User: The surface this binder covers is a patch of helices and loops on a DUF2750 domain-containing protein from a Myxococcales bacterium.

The target sequence is: MHPDKFRNILAFDAPGRYDYFVRKVCDFEAIWGLYKEGWATGMTEHQASAIPVWPEREFAACCATGEWDGFTPKAIALHDFLDSWLPGATAEGRAFAIFPTPSEKAVTVESDRLLSDLRSEMASYT

The starting binder, a nanobody, is: DVQLVESGGGLVQPGGSLRLSCAASESISDIRKMAWYRQGPGEQRELVAVILRKGTTFYADSVKGRFTISRDNAKNMVYLLMSNLRPEDTAVYYCNRSINAPWGQGTQVTVSS

How do the two meet?

Expert: The patch brings together target D27, F28 and E29, the helical L78, and the chain's end from R119 onward. The nanobody approaches mainly with its CDR2 loop, helped by CDR1 and the framework. Numbering runs sequentially along each chain, without an antibody scheme.

Both the complexes and the binding outcomes are computed predictions, not measurements. Each trial changes the template, meaning the best binder so far, and is compared with it.

User: What does L to I at position 52 do?

Expert: It is a large predicted loss. Binder L52, in CDR2, rests against target E29 and M122, and with isoleucine the model finds no reliable pose. The two side chains are equally large but branch at different points, so shape probably matters here.

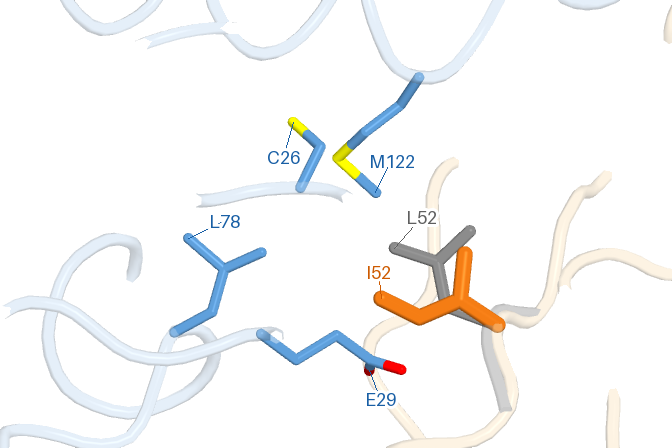
L to I at position 52, overlaid on the template's pose near target C26, E29, L78 and M122, with the old side chain gray, the new one orange and target residues blue. Here and below, any dashes link polar atoms that lie close in one sampled model; only those that persist from model to model count as bonds in the text.

User: What about K to L at position 54 with F to D at position 58?

Expert: The calculation favors this CDR2 pair. Binder F58 lies against target R119 and M122, and aspartate keeps both contacts while adding a salt bridge to R119. L54 gives up lysine's hydrogen bond to the target F28 backbone but retains its packing and backbone hydrogen bond with E29. Binder V50 also gains contact with M122. This trial cannot divide the credit, and both changes enter the template.

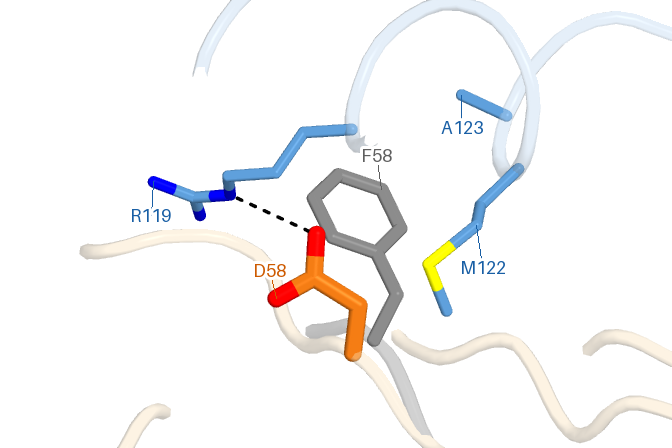
F to D at position 58, with target R119, M122 and A123.

User: And R to H at position 32?

Expert: The binder is much less likely to bind, by the model. Its R32, in CDR1, forms salt bridges with target D27 and E121, whereas histidine only leans on D27. Shorter and mostly uncharged, histidine seems a poor partner for these acids. Binder V50 loses its M122 contact too.

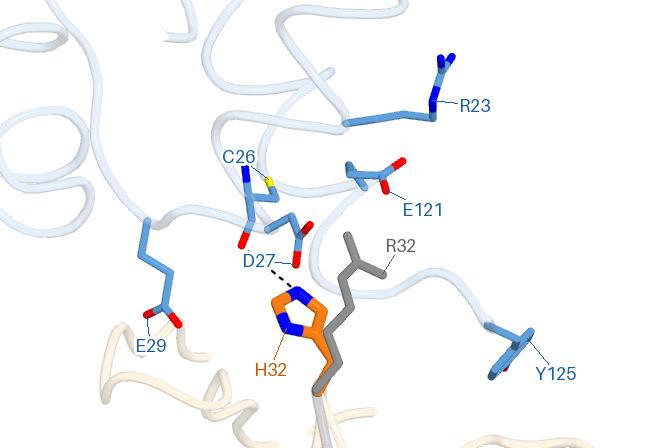
R to H at position 32, with target D27, E121 and Y125.

User: How does R to G at position 53 fare with D to N at position 58?

Expert: The result is a predicted loss. Binder position 53 hydrogen bonds to target E29 through its backbone, and glycine preserves that. N58 still touches target R119 and M122, but the salt bridge becomes a hydrogen bond. The missing charge or a floppier loop could be responsible.

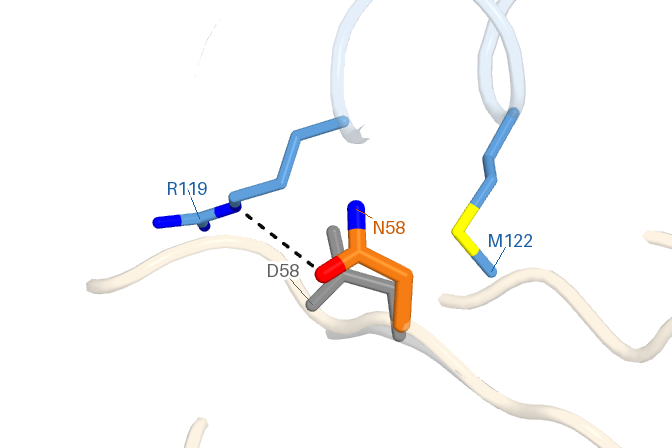
D to N at position 58, with target R119 and M122.

User: What comes of D to S at position 58 with R to L at position 97?

Expert: The prediction is essentially unchanged, and the template stays. Binder S58 keeps contact with target M122 but loses R119, while position 97, in CDR3, only grazes target Y125 with either residue. Binder T56 picks up M122, and L52 loses target C26. Either the salt bridge is dispensable in this setting or something offsets its loss.

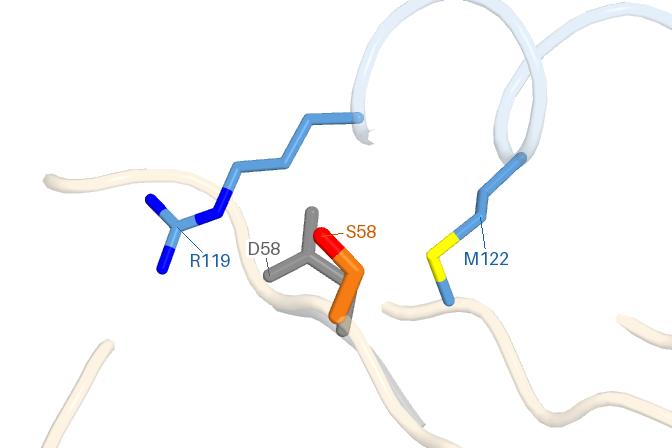
D to S at position 58, with target R119 and M122.

User: What happens with L to K at position 54?

Expert: This is strongly disfavored by the calculation. Binder L54 packs against target E29, and restoring lysine leaves no dependable pose, although its charge might seem to suit a glutamate. Lysine does have a pose in the starting design, so its effect seems to depend on position 58. Alongside D58, leucine is clearly preferred.

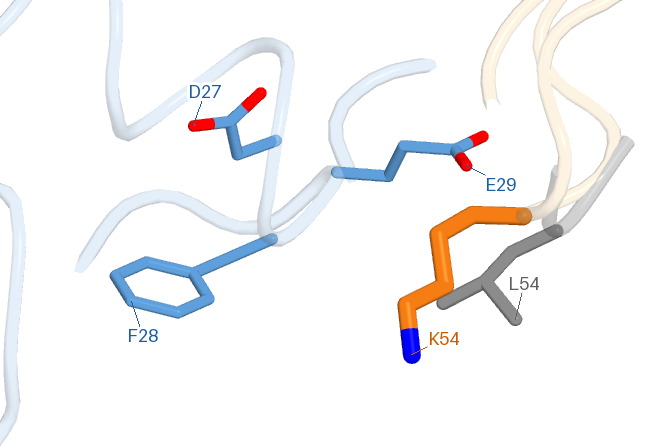
L to K at position 54, overlaid on the template's pose near target D27, F28 and E29.

User: And T to H at position 57?

Expert: It brings a predicted gain, and H57 joins the template. This CDR2 position hardly reaches target M122 with either side chain. Binder T56 gains contact with M122, but that also appears in variants that do not improve, so the contacts leave the gain unexplained.

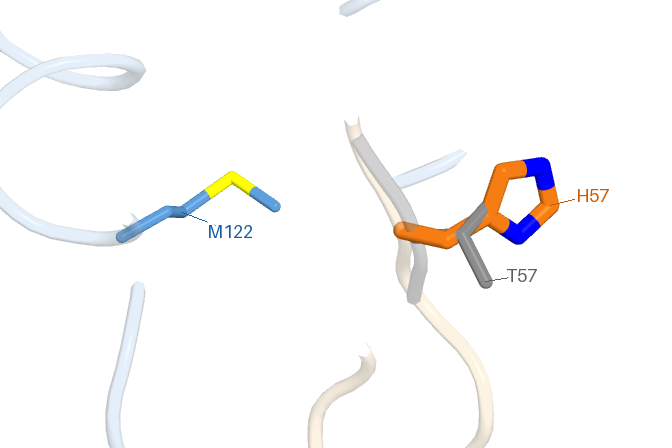
T to H at position 57, with target M122.

User: What about T to E at position 56 with D to E at position 58?

Expert: Together they give a large predicted loss, with no reliable pose. Binder T56 hydrogen bonds to target E29 through both backbone and side chain, and nestles against E29, L78, H79 and M122. A glutamate there could crowd the site and repel E29. E58 keeps the charge that pairs with target R119 but is longer, and its share of the loss is unknown.

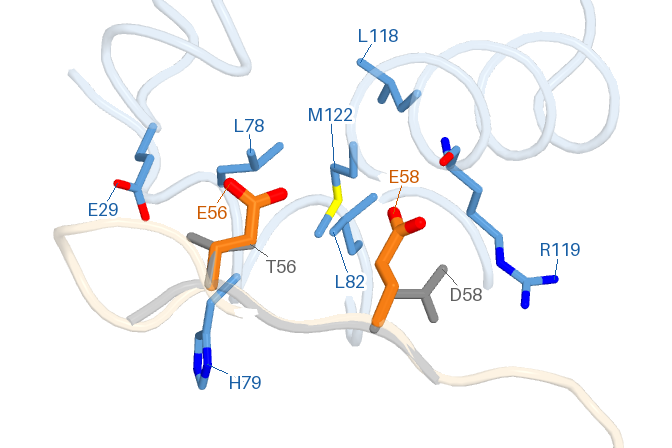
T to E at position 56 and D to E at position 58, overlaid on the template's pose near target E29, L78, H79 and R119.

User: How about V to L at position 50 with R to G at position 97?

Expert: By the model, this binder is much more likely to bind. Its V50, in CDR2, touches target M122, and the longer leucine reaches A123 as well. Binder K33 leaves M122 and hydrogen bonds to the A123 backbone instead, while framework L47 loses A123. Position 97 has no lasting target contact before or after. Fuller hydrophobic packing is a plausible cause, though glycine may contribute indirectly. Both changes carry forward.

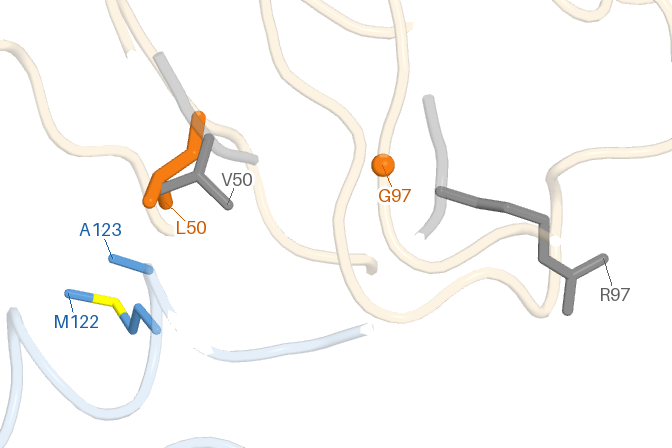
V to L at position 50 and R to G at position 97, with target M122 and A123.

User: What follows from L to D at position 50 with L to F at position 54?

Expert: The calculation strongly disfavors them and settles on no pose. Aspartate would put a charge where binder L50 meets the nonpolar target M122 and A123. Phenylalanine may be too bulky where binder L54 meets target E29. Either could account for the result.

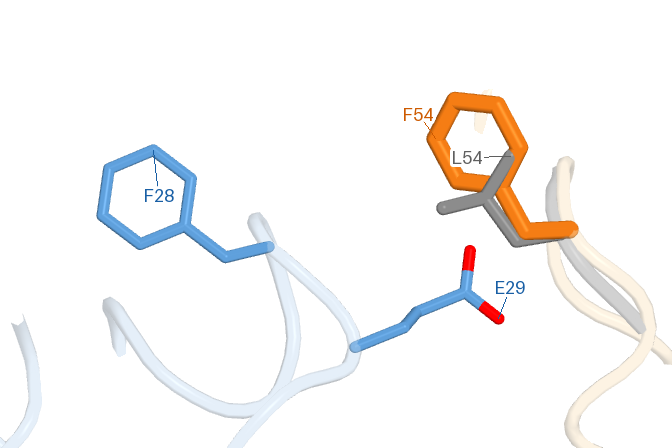
L to F at position 54, overlaid on the template's pose near target F28 and E29.

User: And K to R at position 33 with L to K at position 54?

Expert: The predicted loss is large, and no trustworthy pose emerges. Binder K33, in CDR1, hydrogen bonds to the backbone of target A123 and Y125 and lies against Y125. Arginine's broader tip might not fit there, but lysine at 54 is already disfavored alone, so arginine cannot be judged separately.

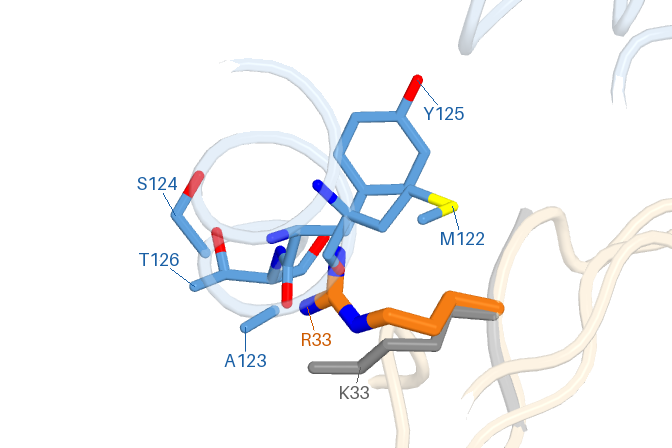
K to R at position 33, overlaid on the template's pose near target A123, Y125 and T126.

User: What does L to Y at position 52 do?

Expert: It makes binding much less likely, by the model. Binder L52 now sits among target E29, M122 and Y125. Tyrosine keeps the first two but trades Y125 for C26, and binder K33's hydrogen bond shifts from the A123 backbone back to M122. Together with the isoleucine result, this suggests a space fitted closely to leucine.

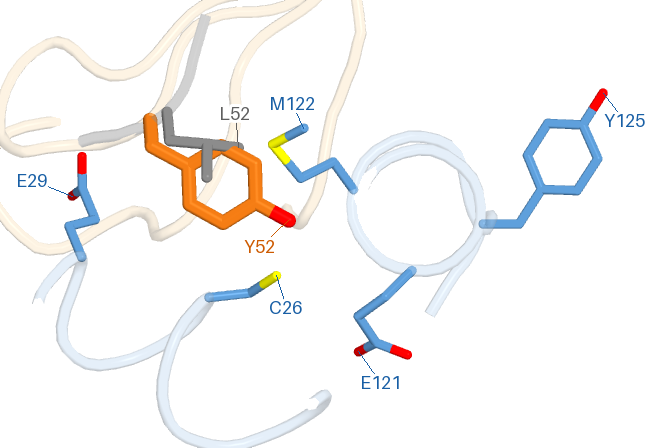
L to Y at position 52, with target C26, E29, M122 and Y125.

User: What about R to Y at position 53 with G to A at position 55?

Expert: This pair is heavily disfavored by the calculation, which yields no reliable pose. Both binder positions hydrogen bond to target E29 through their backbone. Glycine permits turns that other residues strain to make, so alanine may distort the loop, though tyrosine could contribute too.

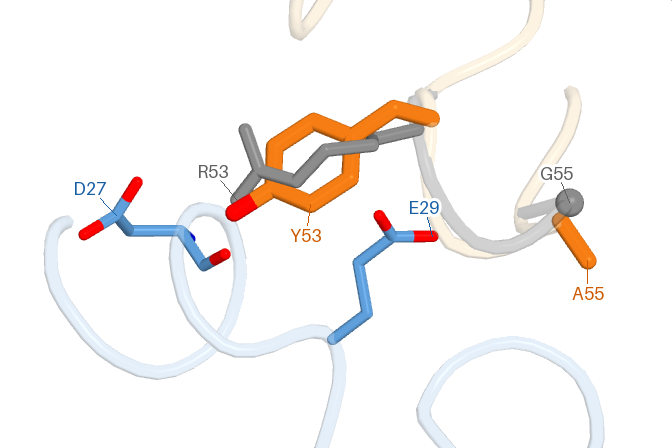
R to Y at position 53 and G to A at position 55, overlaid on the template's pose near target D27 and E29.

User: How does K to Y at position 33 fare?

Expert: It is a large predicted loss. Binder Y33 keeps lysine's packing and hydrogen bond with target Y125 and adds T126, which binder L47 also reaches. However, the hydrogen bond to target A123 disappears, as does binder L50's contact with that residue. The new contacts apparently cannot replace the hold on A123.

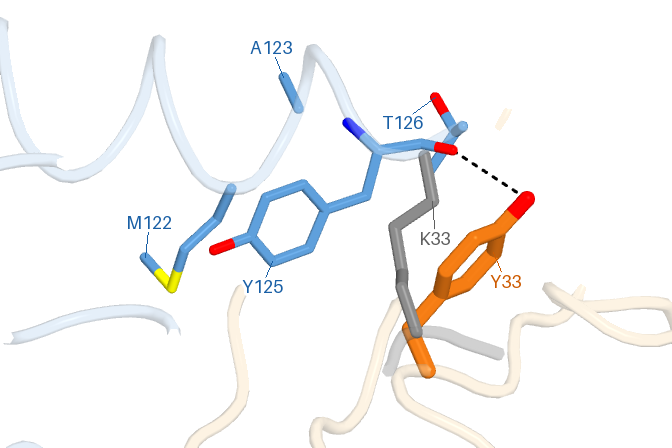
K to Y at position 33, with target M122, A123, Y125 and T126.

User: And R to Y at position 53 by itself?

Expert: The calculation disfavors it, though less severely than the pair. The binder's backbone hydrogen bond to target E29 survives, so the contacts do not explain the loss. Arginine's charge may suit the acidic surroundings. The comparison suggests that alanine at 55 adds a cost of its own.

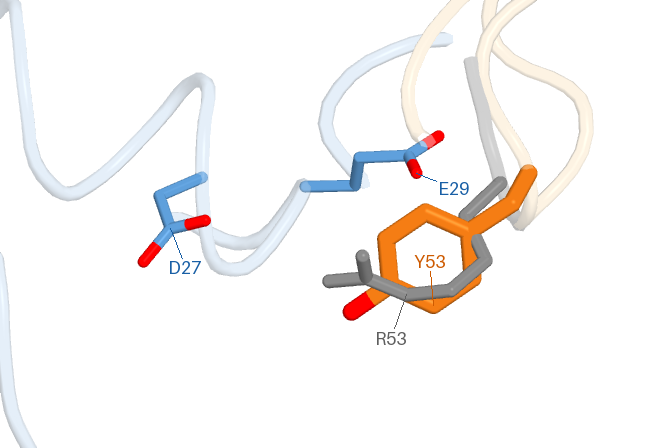
R to Y at position 53, with target D27 and E29.

User: What comes of R to S at position 32 with L to H at position 54?

Expert: A large loss is predicted. Binder R32 forms a salt bridge with target D27 and rests on Y125, while serine scarcely reaches D27. H54 keeps leucine's contacts with target E29, but binder T56 stops packing against E29 and Y59 loses its backbone hydrogen bond to target R119. The missing salt bridge is a likely cause, as with histidine at 32, but H54 may share the blame.

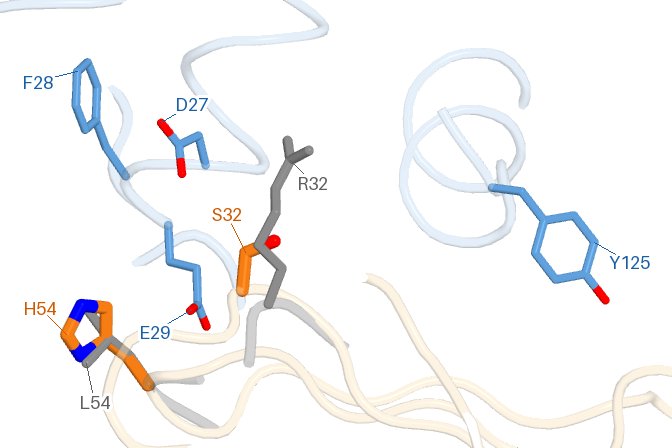
R to S at position 32 and L to H at position 54, with target D27, E29 and Y125.

User: What about D to G at position 58?

Expert: The model makes this binder far less likely to bind. Its D58 packs against target R119 and forms a salt bridge with it, whereas glycine holds no lasting contact. Since serine is tolerated in an earlier paired change, charge may be only part of the story. Losing the side chain altogether may also loosen the loop.

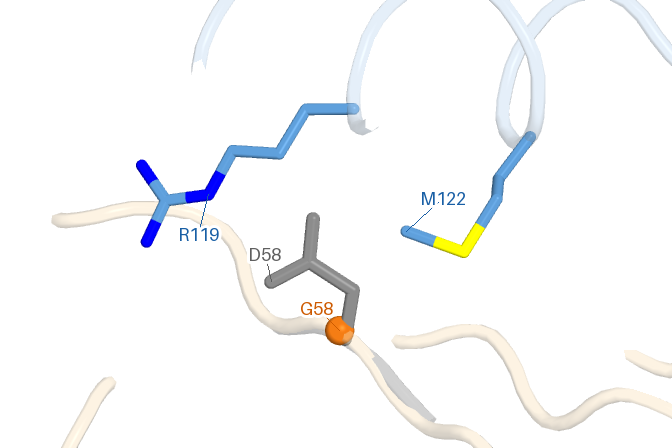
D to G at position 58, with target R119 and M122.

User: And L to M at position 50 with S to H at position 98?

Expert: These are strongly disfavored by the calculation. Binder M50 still contacts target M122 and A123. In CDR3, binder S98 sits against target Y125 and T126, but histidine only brushes Y125. Binder Y59 also loses its hydrogen bond to target R119. A small residue may fit better at 98, although methionine's flexibility could cost something too.

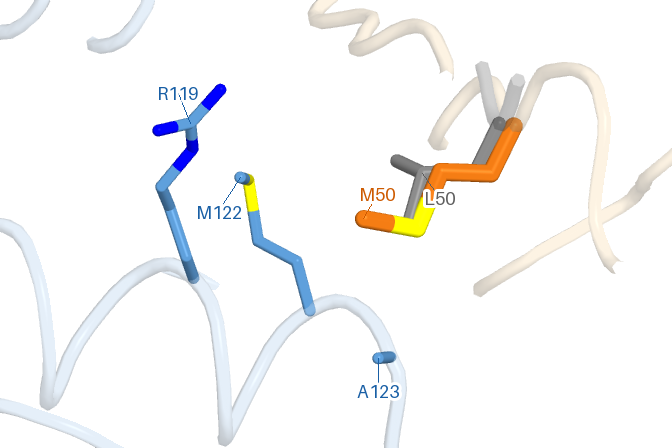
L to M at position 50, with target R119, M122 and A123.

User: What happens with L to S at position 50 and L to F at position 52?

Expert: They produce a large predicted loss, without a dependable pose. Both binder leucines press on target M122, with L50 also covering A123 and L52 reaching E29 and Y125. Serine probably leaves a gap, while phenylalanine may fit poorly, as tyrosine seems to. Their effects cannot be separated.

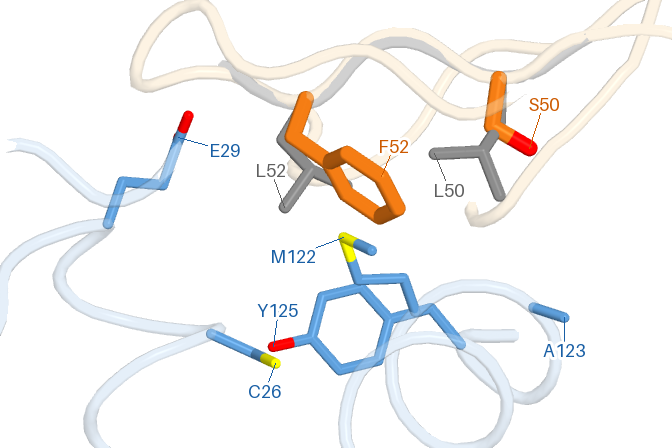
L to S at position 50 and L to F at position 52, overlaid on the template's pose near target E29, M122, A123 and Y125.

User: Which design comes out best overall?

Expert: It is the template carrying L50, L54, H57, D58 and G97, a large predicted gain over the start with a confidently modeled interface.

Its sequence is: DVQLVESGGGLVQPGGSLRLSCAASESISDIRKMAWYRQGPGEQRELVALILRLGTHDYADSVKGRFTISRDNAKNMVYLLMSNLRPEDTAVYYCNGSINAPWGQGTQVTVSS

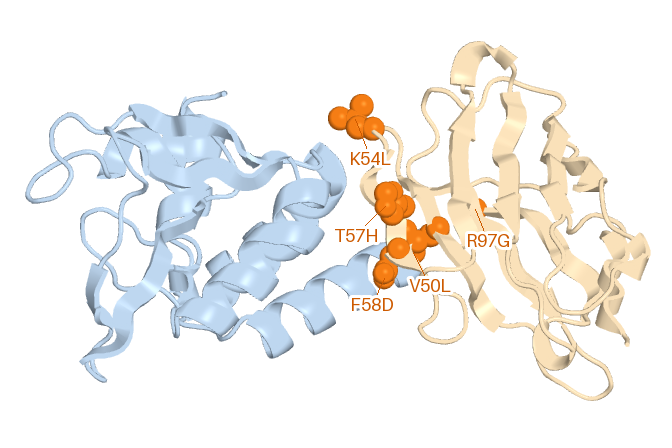
The final complex, with the target pale blue, the binder pale orange and side chains that differ from the start as orange spheres.

User: What does this target want from a binder?

Expert: The predictions favor a CDR2 loop whose backbone, from 53 to 56, hydrogen bonds to target E29. That loop does best with arginine at 53, leucine at 54, glycine at 55 and threonine at 56, which also meets target L78 and H79. Leucines at binder positions 50 and 52 cover the nonpolar surface around target M122.

Around this core, they favor binder R32 for the charge of target D27, K33 for the backbone of target A123 and Y125, and D58 for target R119, which binder Y59 and D61 also engage. Histidine is preferred at 57 for unclear reasons. The evidence for T56, G97 and a small residue at 98 comes only from paired changes.

The calculation disfavors isoleucine or tyrosine at 52, tyrosine at 33 or 53, lysine at 54, glycine at 58 and giving up arginine at 32. Paired changes also caution against polar residues at 50 and acid at 56, next to target E29.